Researcher: Which surface of the target, a DUF2922 domain-containing protein from Schleiferilactobacillus, does this nanobody cover?

Target: MMKKKTIKKLLKQQNQRTEYFYIQFSDGRTLEVPVQVSSSNTAAHDDLVDRIAHKTGTMTGQNGQVFDFKKIIHYDVEDTRRAGFGQ

Starting nanobody: QVQLAESGGGLVQAGGSLRLSCAASGRTSSLKIMGWFRQAPGKERDFVAGIFWSRGKTYYADSVKGRFTITRDNYKNTLYLQMDSLKPEDTAVYYCKGAARDSSSRLFYDVWGQGTLVTVSS

Modeller: Mainly a face of beta strands, where the target's Tyr22, Thr30 and His74 lie near the acidic Glu32, Asp76 and Glu78. Numbering is sequential along each chain, with no antibody scheme. All structures and binding effects here come from prediction, not laboratory measurement.

Researcher: The binder's Arg106, in CDR3, only grazes the target's Gln62. Suppose R106G were present. Would binding be poorer?

Modeller: No, it is predicted to be better, so R106G is carried forward. Glycine also just brushes Gln62, so contacts don't explain the gain.

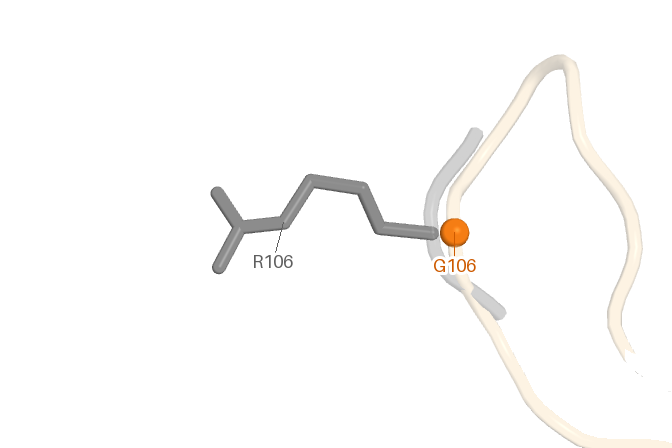
R106G, with the old side chain gray and the new orange; target residues, blue in close-ups, are too distant to appear here. These views use one predicted model apiece and draw its polar contacts as dashes; the text follows the consensus of the predictions, so the two can differ.

Researcher: Asp110 in CDR3 rests against the target's Arg29 and hydrogen-bonds to Thr30's backbone and side chain. Is the binder improved by D110G?

Modeller: It appears not; predicted binding worsens greatly, and no reliable complex emerges. Glycine has no side chain to make those bonds, which probably anchor the loop.

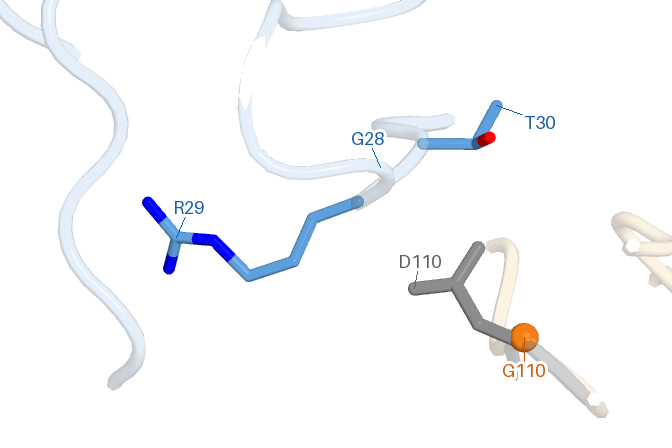
D110G overlaid on the earlier pose, with target Gly28, Arg29 and Thr30.

Researcher: The binder's Leu31, in CDR1, packs against target Phe85 and shares a backbone hydrogen bond with it. Ala99 in CDR3 touches target Thr30. Tell me whether L31Y/A99V improves affinity.

Modeller: No, predicted affinity drops sharply, and the placement becomes uncertain. Both side chains grow, so crowding is plausible, but either could be responsible.

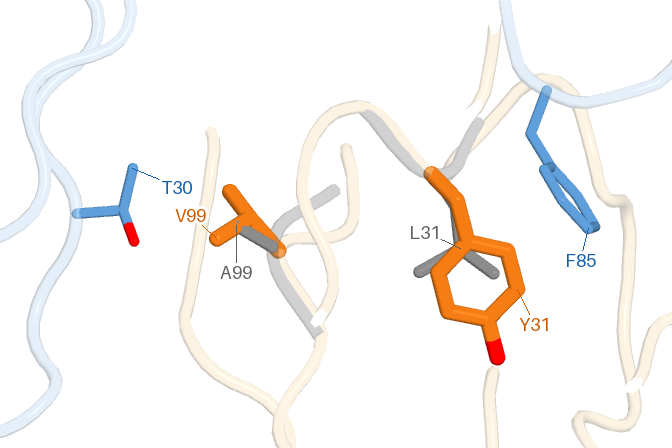
L31Y/A99V overlaid on the earlier pose, with target Thr30 and Phe85.

Researcher: Lys32 in CDR1 touches target Tyr22 and forms a salt bridge with Glu78. Phe52 in CDR2 lies against target Tyr22, His74, Tyr75 and Asp76. Would K32R/F52V make a poorer binder?

Modeller: Yes, a far poorer one in the prediction, with no dependable docking. Arginine keeps the charge while valine gives up a broad ring, so I suspect F52V, though the pair doesn't isolate it.

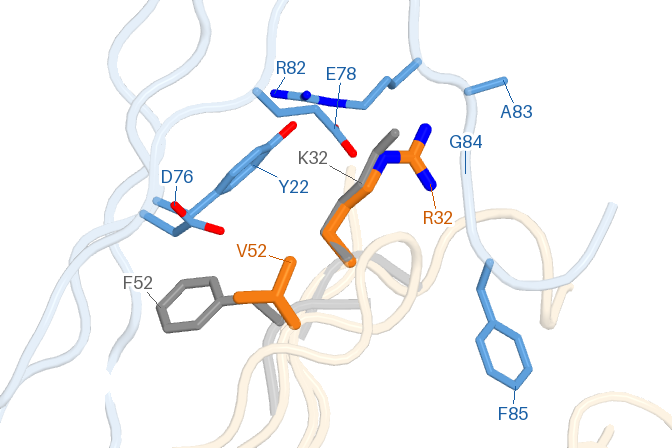
K32R/F52V overlaid on the earlier pose, with target residues including Tyr22, Asp76 and Glu78.

Researcher: In CDR2, Trp53 leans on target Phe85, and Arg55 forms a salt bridge with target Asp76 while sitting near the target's Arg82. Does W53I/R55S improve the binder?

Modeller: It appears so; computed binding improves, and both join the best design so far. Ile53 has no persistent contact, and Ser55 hydrogen-bonds to Asp76. The binder's Ile33, Phe37 and Phe108 gain packing against target Thr30, Gln24 and Leu31, respectively. Serine may help by engaging Asp76 without repelling Arg82, but neither substitution can be credited alone.

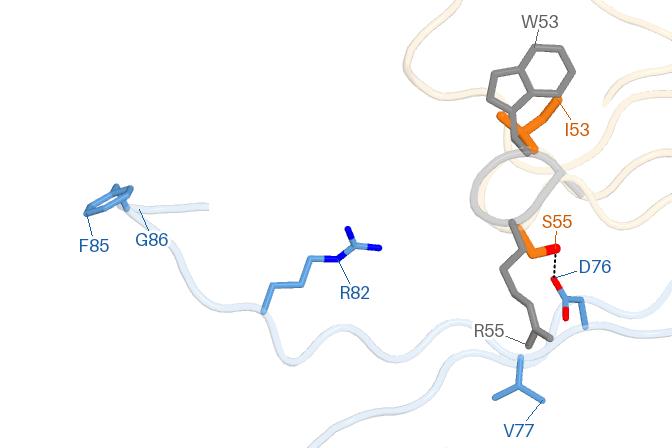
W53I/R55S, with target residues including Asp76, Arg82 and Phe85.

Researcher: Phe108 in CDR3 covers target Tyr22, Thr30, Leu31 and Glu32, and its backbone hydrogen-bonds to Gln62. Does F108G raise affinity?

Modeller: No, modelled affinity falls steeply. Gly108 scarcely reaches Glu32 and Gln62. The binder's Lys32 gains packing against target Glu78, but the recent Ile33 and Phe37 contacts vanish. Removing the ring probably leaves a hollow in the interface.

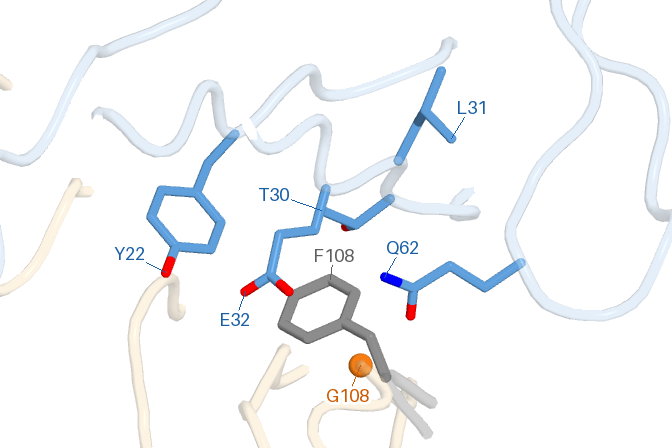
F108G, with target Tyr22, Thr30, Leu31, Glu32 and Gln62.

Researcher: Suppose D110W replaced the aspartate that holds target Arg29 and Thr30. Would the binder be poorer?

Modeller: Yes, much poorer by prediction, and its position is unresolved. Since both glycine and tryptophan fare badly, the site seems to need compact hydrogen-bond acceptors, which neither side chain offers.

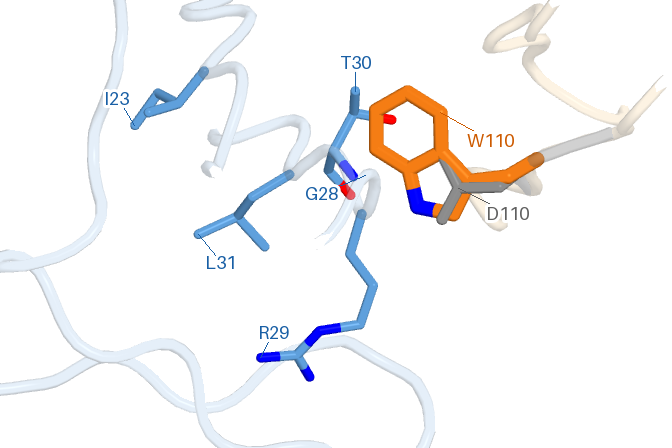
D110W overlaid on the earlier pose, with target residues including Arg29 and Thr30.

Researcher: Leu107 in CDR3 sits against target Gln62. Is this candidate improved by L107E?

Modeller: It appears not; predicted binding hardly changes, so leucine stays. Glutamate only skims target Gln62 and Asn63, suggesting that the leucine's packing contributes little.

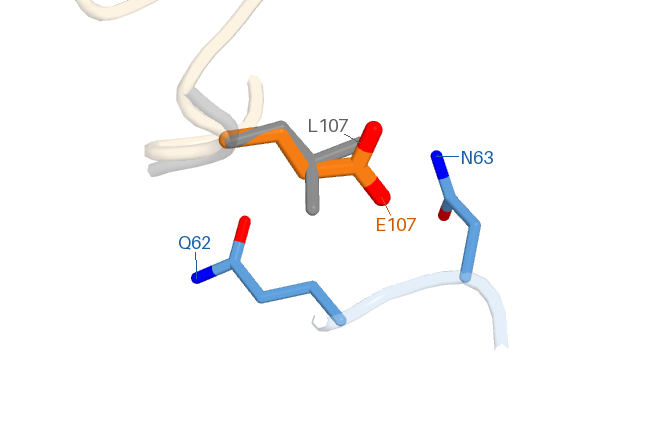
L107E, with target Gln62 and Asn63.

Researcher: Lys57 in CDR2 lightly brushes target His74, Tyr75 and Asp76. Tell me whether K57R improves affinity.

Modeller: No, expected affinity is steady, and lysine remains. Arginine does add a hydrogen bond to Tyr75's backbone and a salt bridge with Asp76. Such bonds may barely repay the cost of displacing water and immobilizing a long side chain.

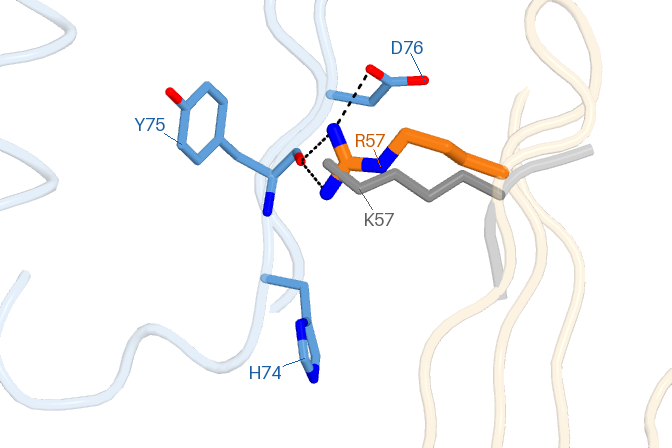
K57R, with target His74, Tyr75 and Asp76.

Researcher: Take the binder's Phe52, spanning target Tyr22 and His74 through Asp76. Would F52N weaken binding?

Modeller: Yes, severely in the model, leaving no trustworthy arrangement. A small polar amide presumably cannot replace the ring's broad packing surface.

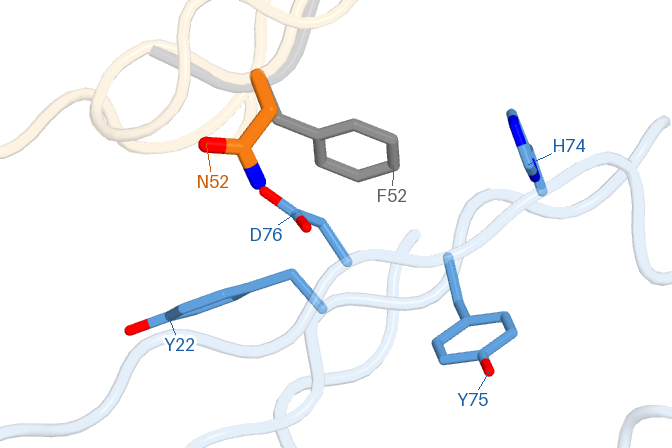
F52N overlaid on the earlier pose, with target Tyr22, His74, Tyr75 and Asp76.

Researcher: Is the binder improved by F52T, at that same contact?

Modeller: It appears not; predicted binding is far worse, again without a settled complex. Threonine is short and branched like valine, and probably leaves the same patch uncovered.

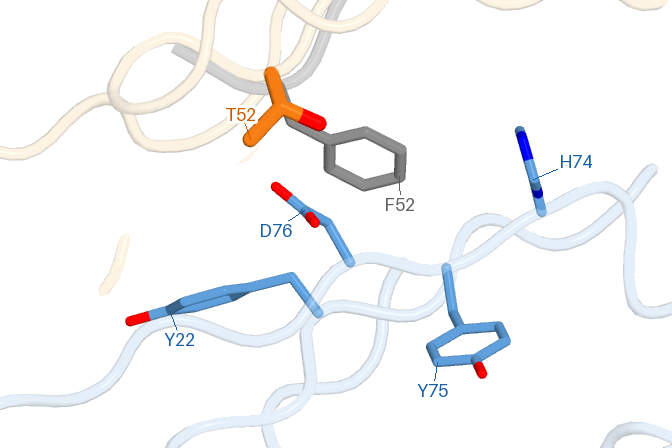
F52T overlaid on the earlier pose, with target Tyr22, His74, Tyr75 and Asp76.

Researcher: Ile33 in CDR1 nestles against target Tyr22 and Thr30. Does I33V increase affinity?

Modeller: Yes, predicted affinity improves, and I33V enters the best design so far. Valine keeps both contacts, while the binder's Phe37 leaves target Gln24 and Asp110 loses its bond to Thr30's side chain, retaining the backbone one. One carbon fewer may ease the fit, but the contacts alone don't account for the gain.

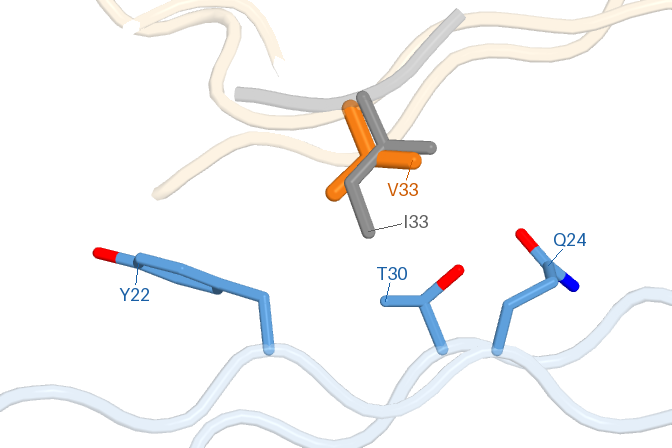
I33V, with target Tyr22, Gln24 and Thr30.

Researcher: Arg101 in CDR3 lies against target Tyr20 and forms a salt bridge with Glu32, while Phe52 still covers its patch beside target Tyr22. Suppose F52L/R101M were present. Would binding suffer?

Modeller: Yes, heavily by prediction, with no convincing placement. Leucine is hydrophobic but lacks the flat ring, and methionine cannot form the salt bridge. Either loss could matter.

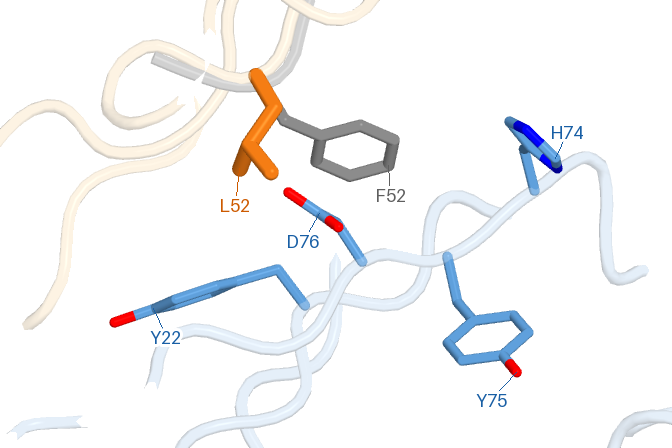
F52L/R101M overlaid on the earlier pose, with target Tyr22, His74, Tyr75 and Asp76.

Researcher: With the binder's Arg101 on target Tyr20 and Glu32, and Leu107 on target Gln62, is R101H/L107F an improvement?

Modeller: It appears not; computed binding worsens greatly, and the docking is uncertain. Histidine is shorter and mostly uncharged, so it probably forfeits the salt bridge. Position 107 tolerates glutamate, but a bulky phenylalanine could still share the blame.

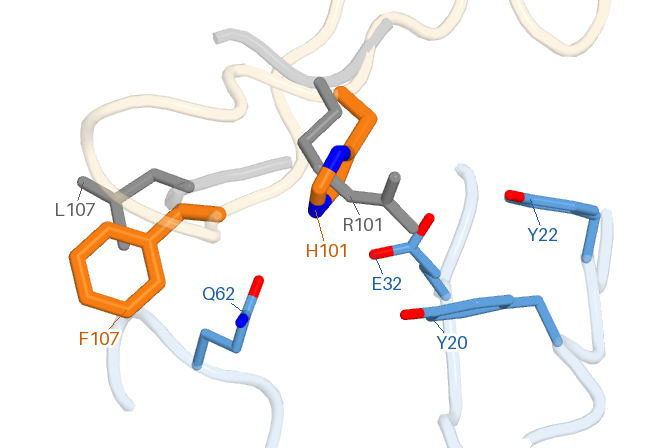
R101H/L107F overlaid on the earlier pose, with target Tyr20, Tyr22, Glu32 and Gln62.

Researcher: Tyr59 in CDR2 rests on target Gln24, Ile73 and His74. Tell me whether Y59R improves affinity.

Modeller: No, predicted affinity plunges, and no clear binding mode remains. This largely uncharged patch likely suits a flat ring better than a flexible, charged chain.

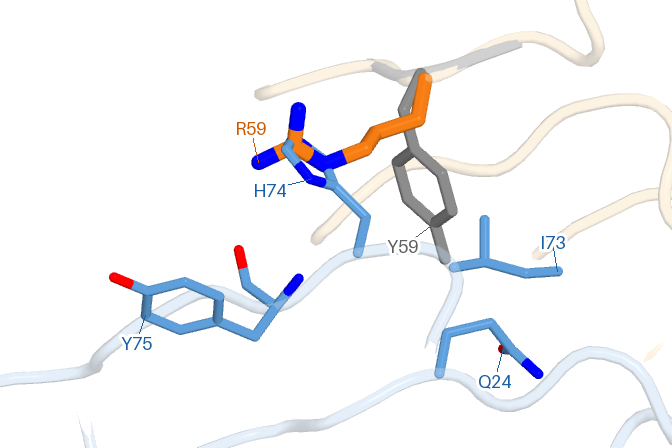
Y59R overlaid on the earlier pose, with target Gln24, Ile73, His74 and Tyr75.

Researcher: Ser54 in CDR2 touches target Glu78. Would S54R make a poorer binder?

Modeller: No, it is modelled as about equally good, and serine stays. Arginine touches Glu78 without forming a salt bridge, so a nearby opposite charge seems to be no guarantee of a gain.

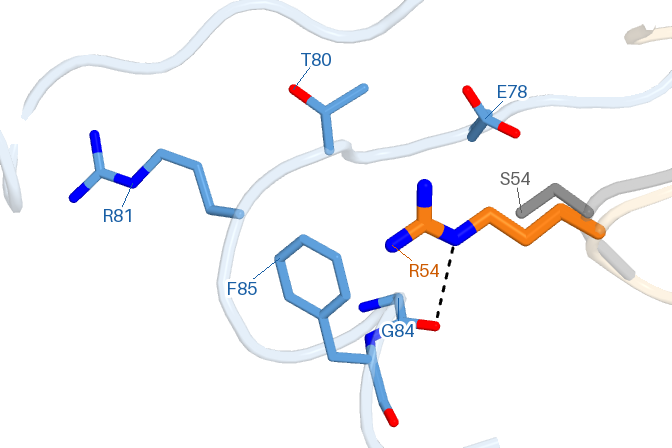
S54R, with target residues including Glu78, Arg81 and Phe85.

Researcher: The binder's Phe108 now covers target Tyr22, Thr30 and Glu32, keeping its backbone bond to Gln62. Is the binder improved by F108H?

Modeller: It appears not; predicted binding is much weaker, with no reliable complex. Taken with glycine, this suggests that the site needs a large nonpolar ring, and histidine's is too small or too polar.

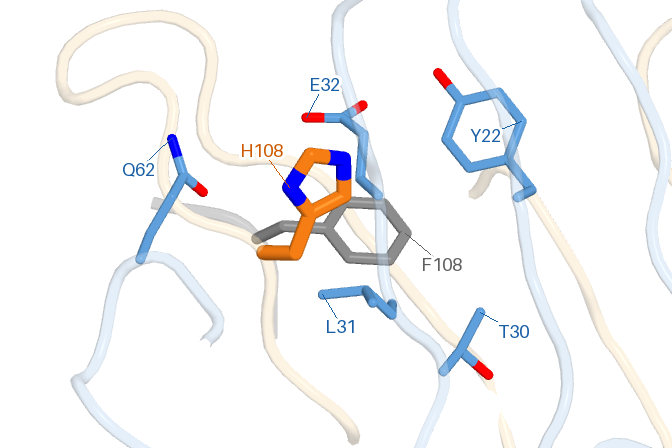
F108H overlaid on the earlier pose, with target Tyr22, Thr30, Leu31, Glu32 and Gln62.

Researcher: Which design is best overall?

Modeller: The one carrying I33V/W53I/R55S/R106G. It is predicted to bind far better than the starting nanobody, with a confidently modelled interface.

Final nanobody: QVQLAESGGGLVQAGGSLRLSCAASGRTSSLKVMGWFRQAPGKERDFVAGIFISSGKTYYADSVKGRFTITRDNYKNTLYLQMDSLKPEDTAVYYCKGAARDSSSGLFYDVWGQGTLVTVSS

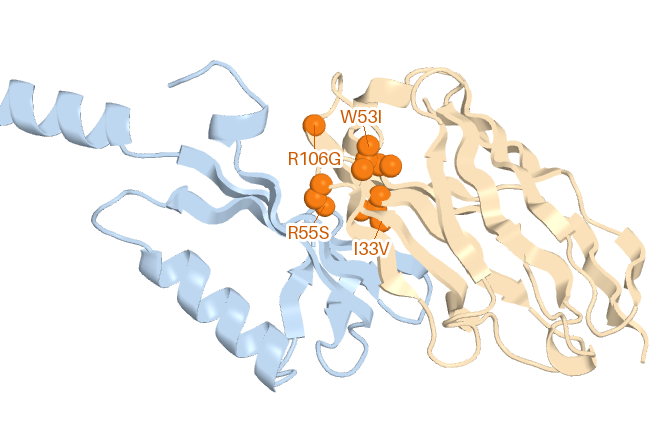
The final complex, with the target pale blue, the binder pale orange and the substituted side chains as orange spheres.

Researcher: What does this target want from a binder?

Modeller: The predictions favor aromatic rings on its strands: the binder's Phe52 and Phe108 around target Tyr22, and Tyr59 over target Ile73 and His74. They also favor Asp110, hydrogen-bonded to the backbone of target Thr30. Arg101's salt bridge to target Glu32 looks worth keeping, though it is only ever changed alongside another residue.

Smaller side chains are favored elsewhere in the binder: valine at 33, glycine at 106, and Ile53 with Ser55 as a pair. Arginine at 54 or 57 and glutamate at 107 bring no predicted benefit. The changes to avoid are swapping the key rings for small, polar or charged side chains, stripping away Asp110's carboxylate, and enlarging positions 31 and 99 together.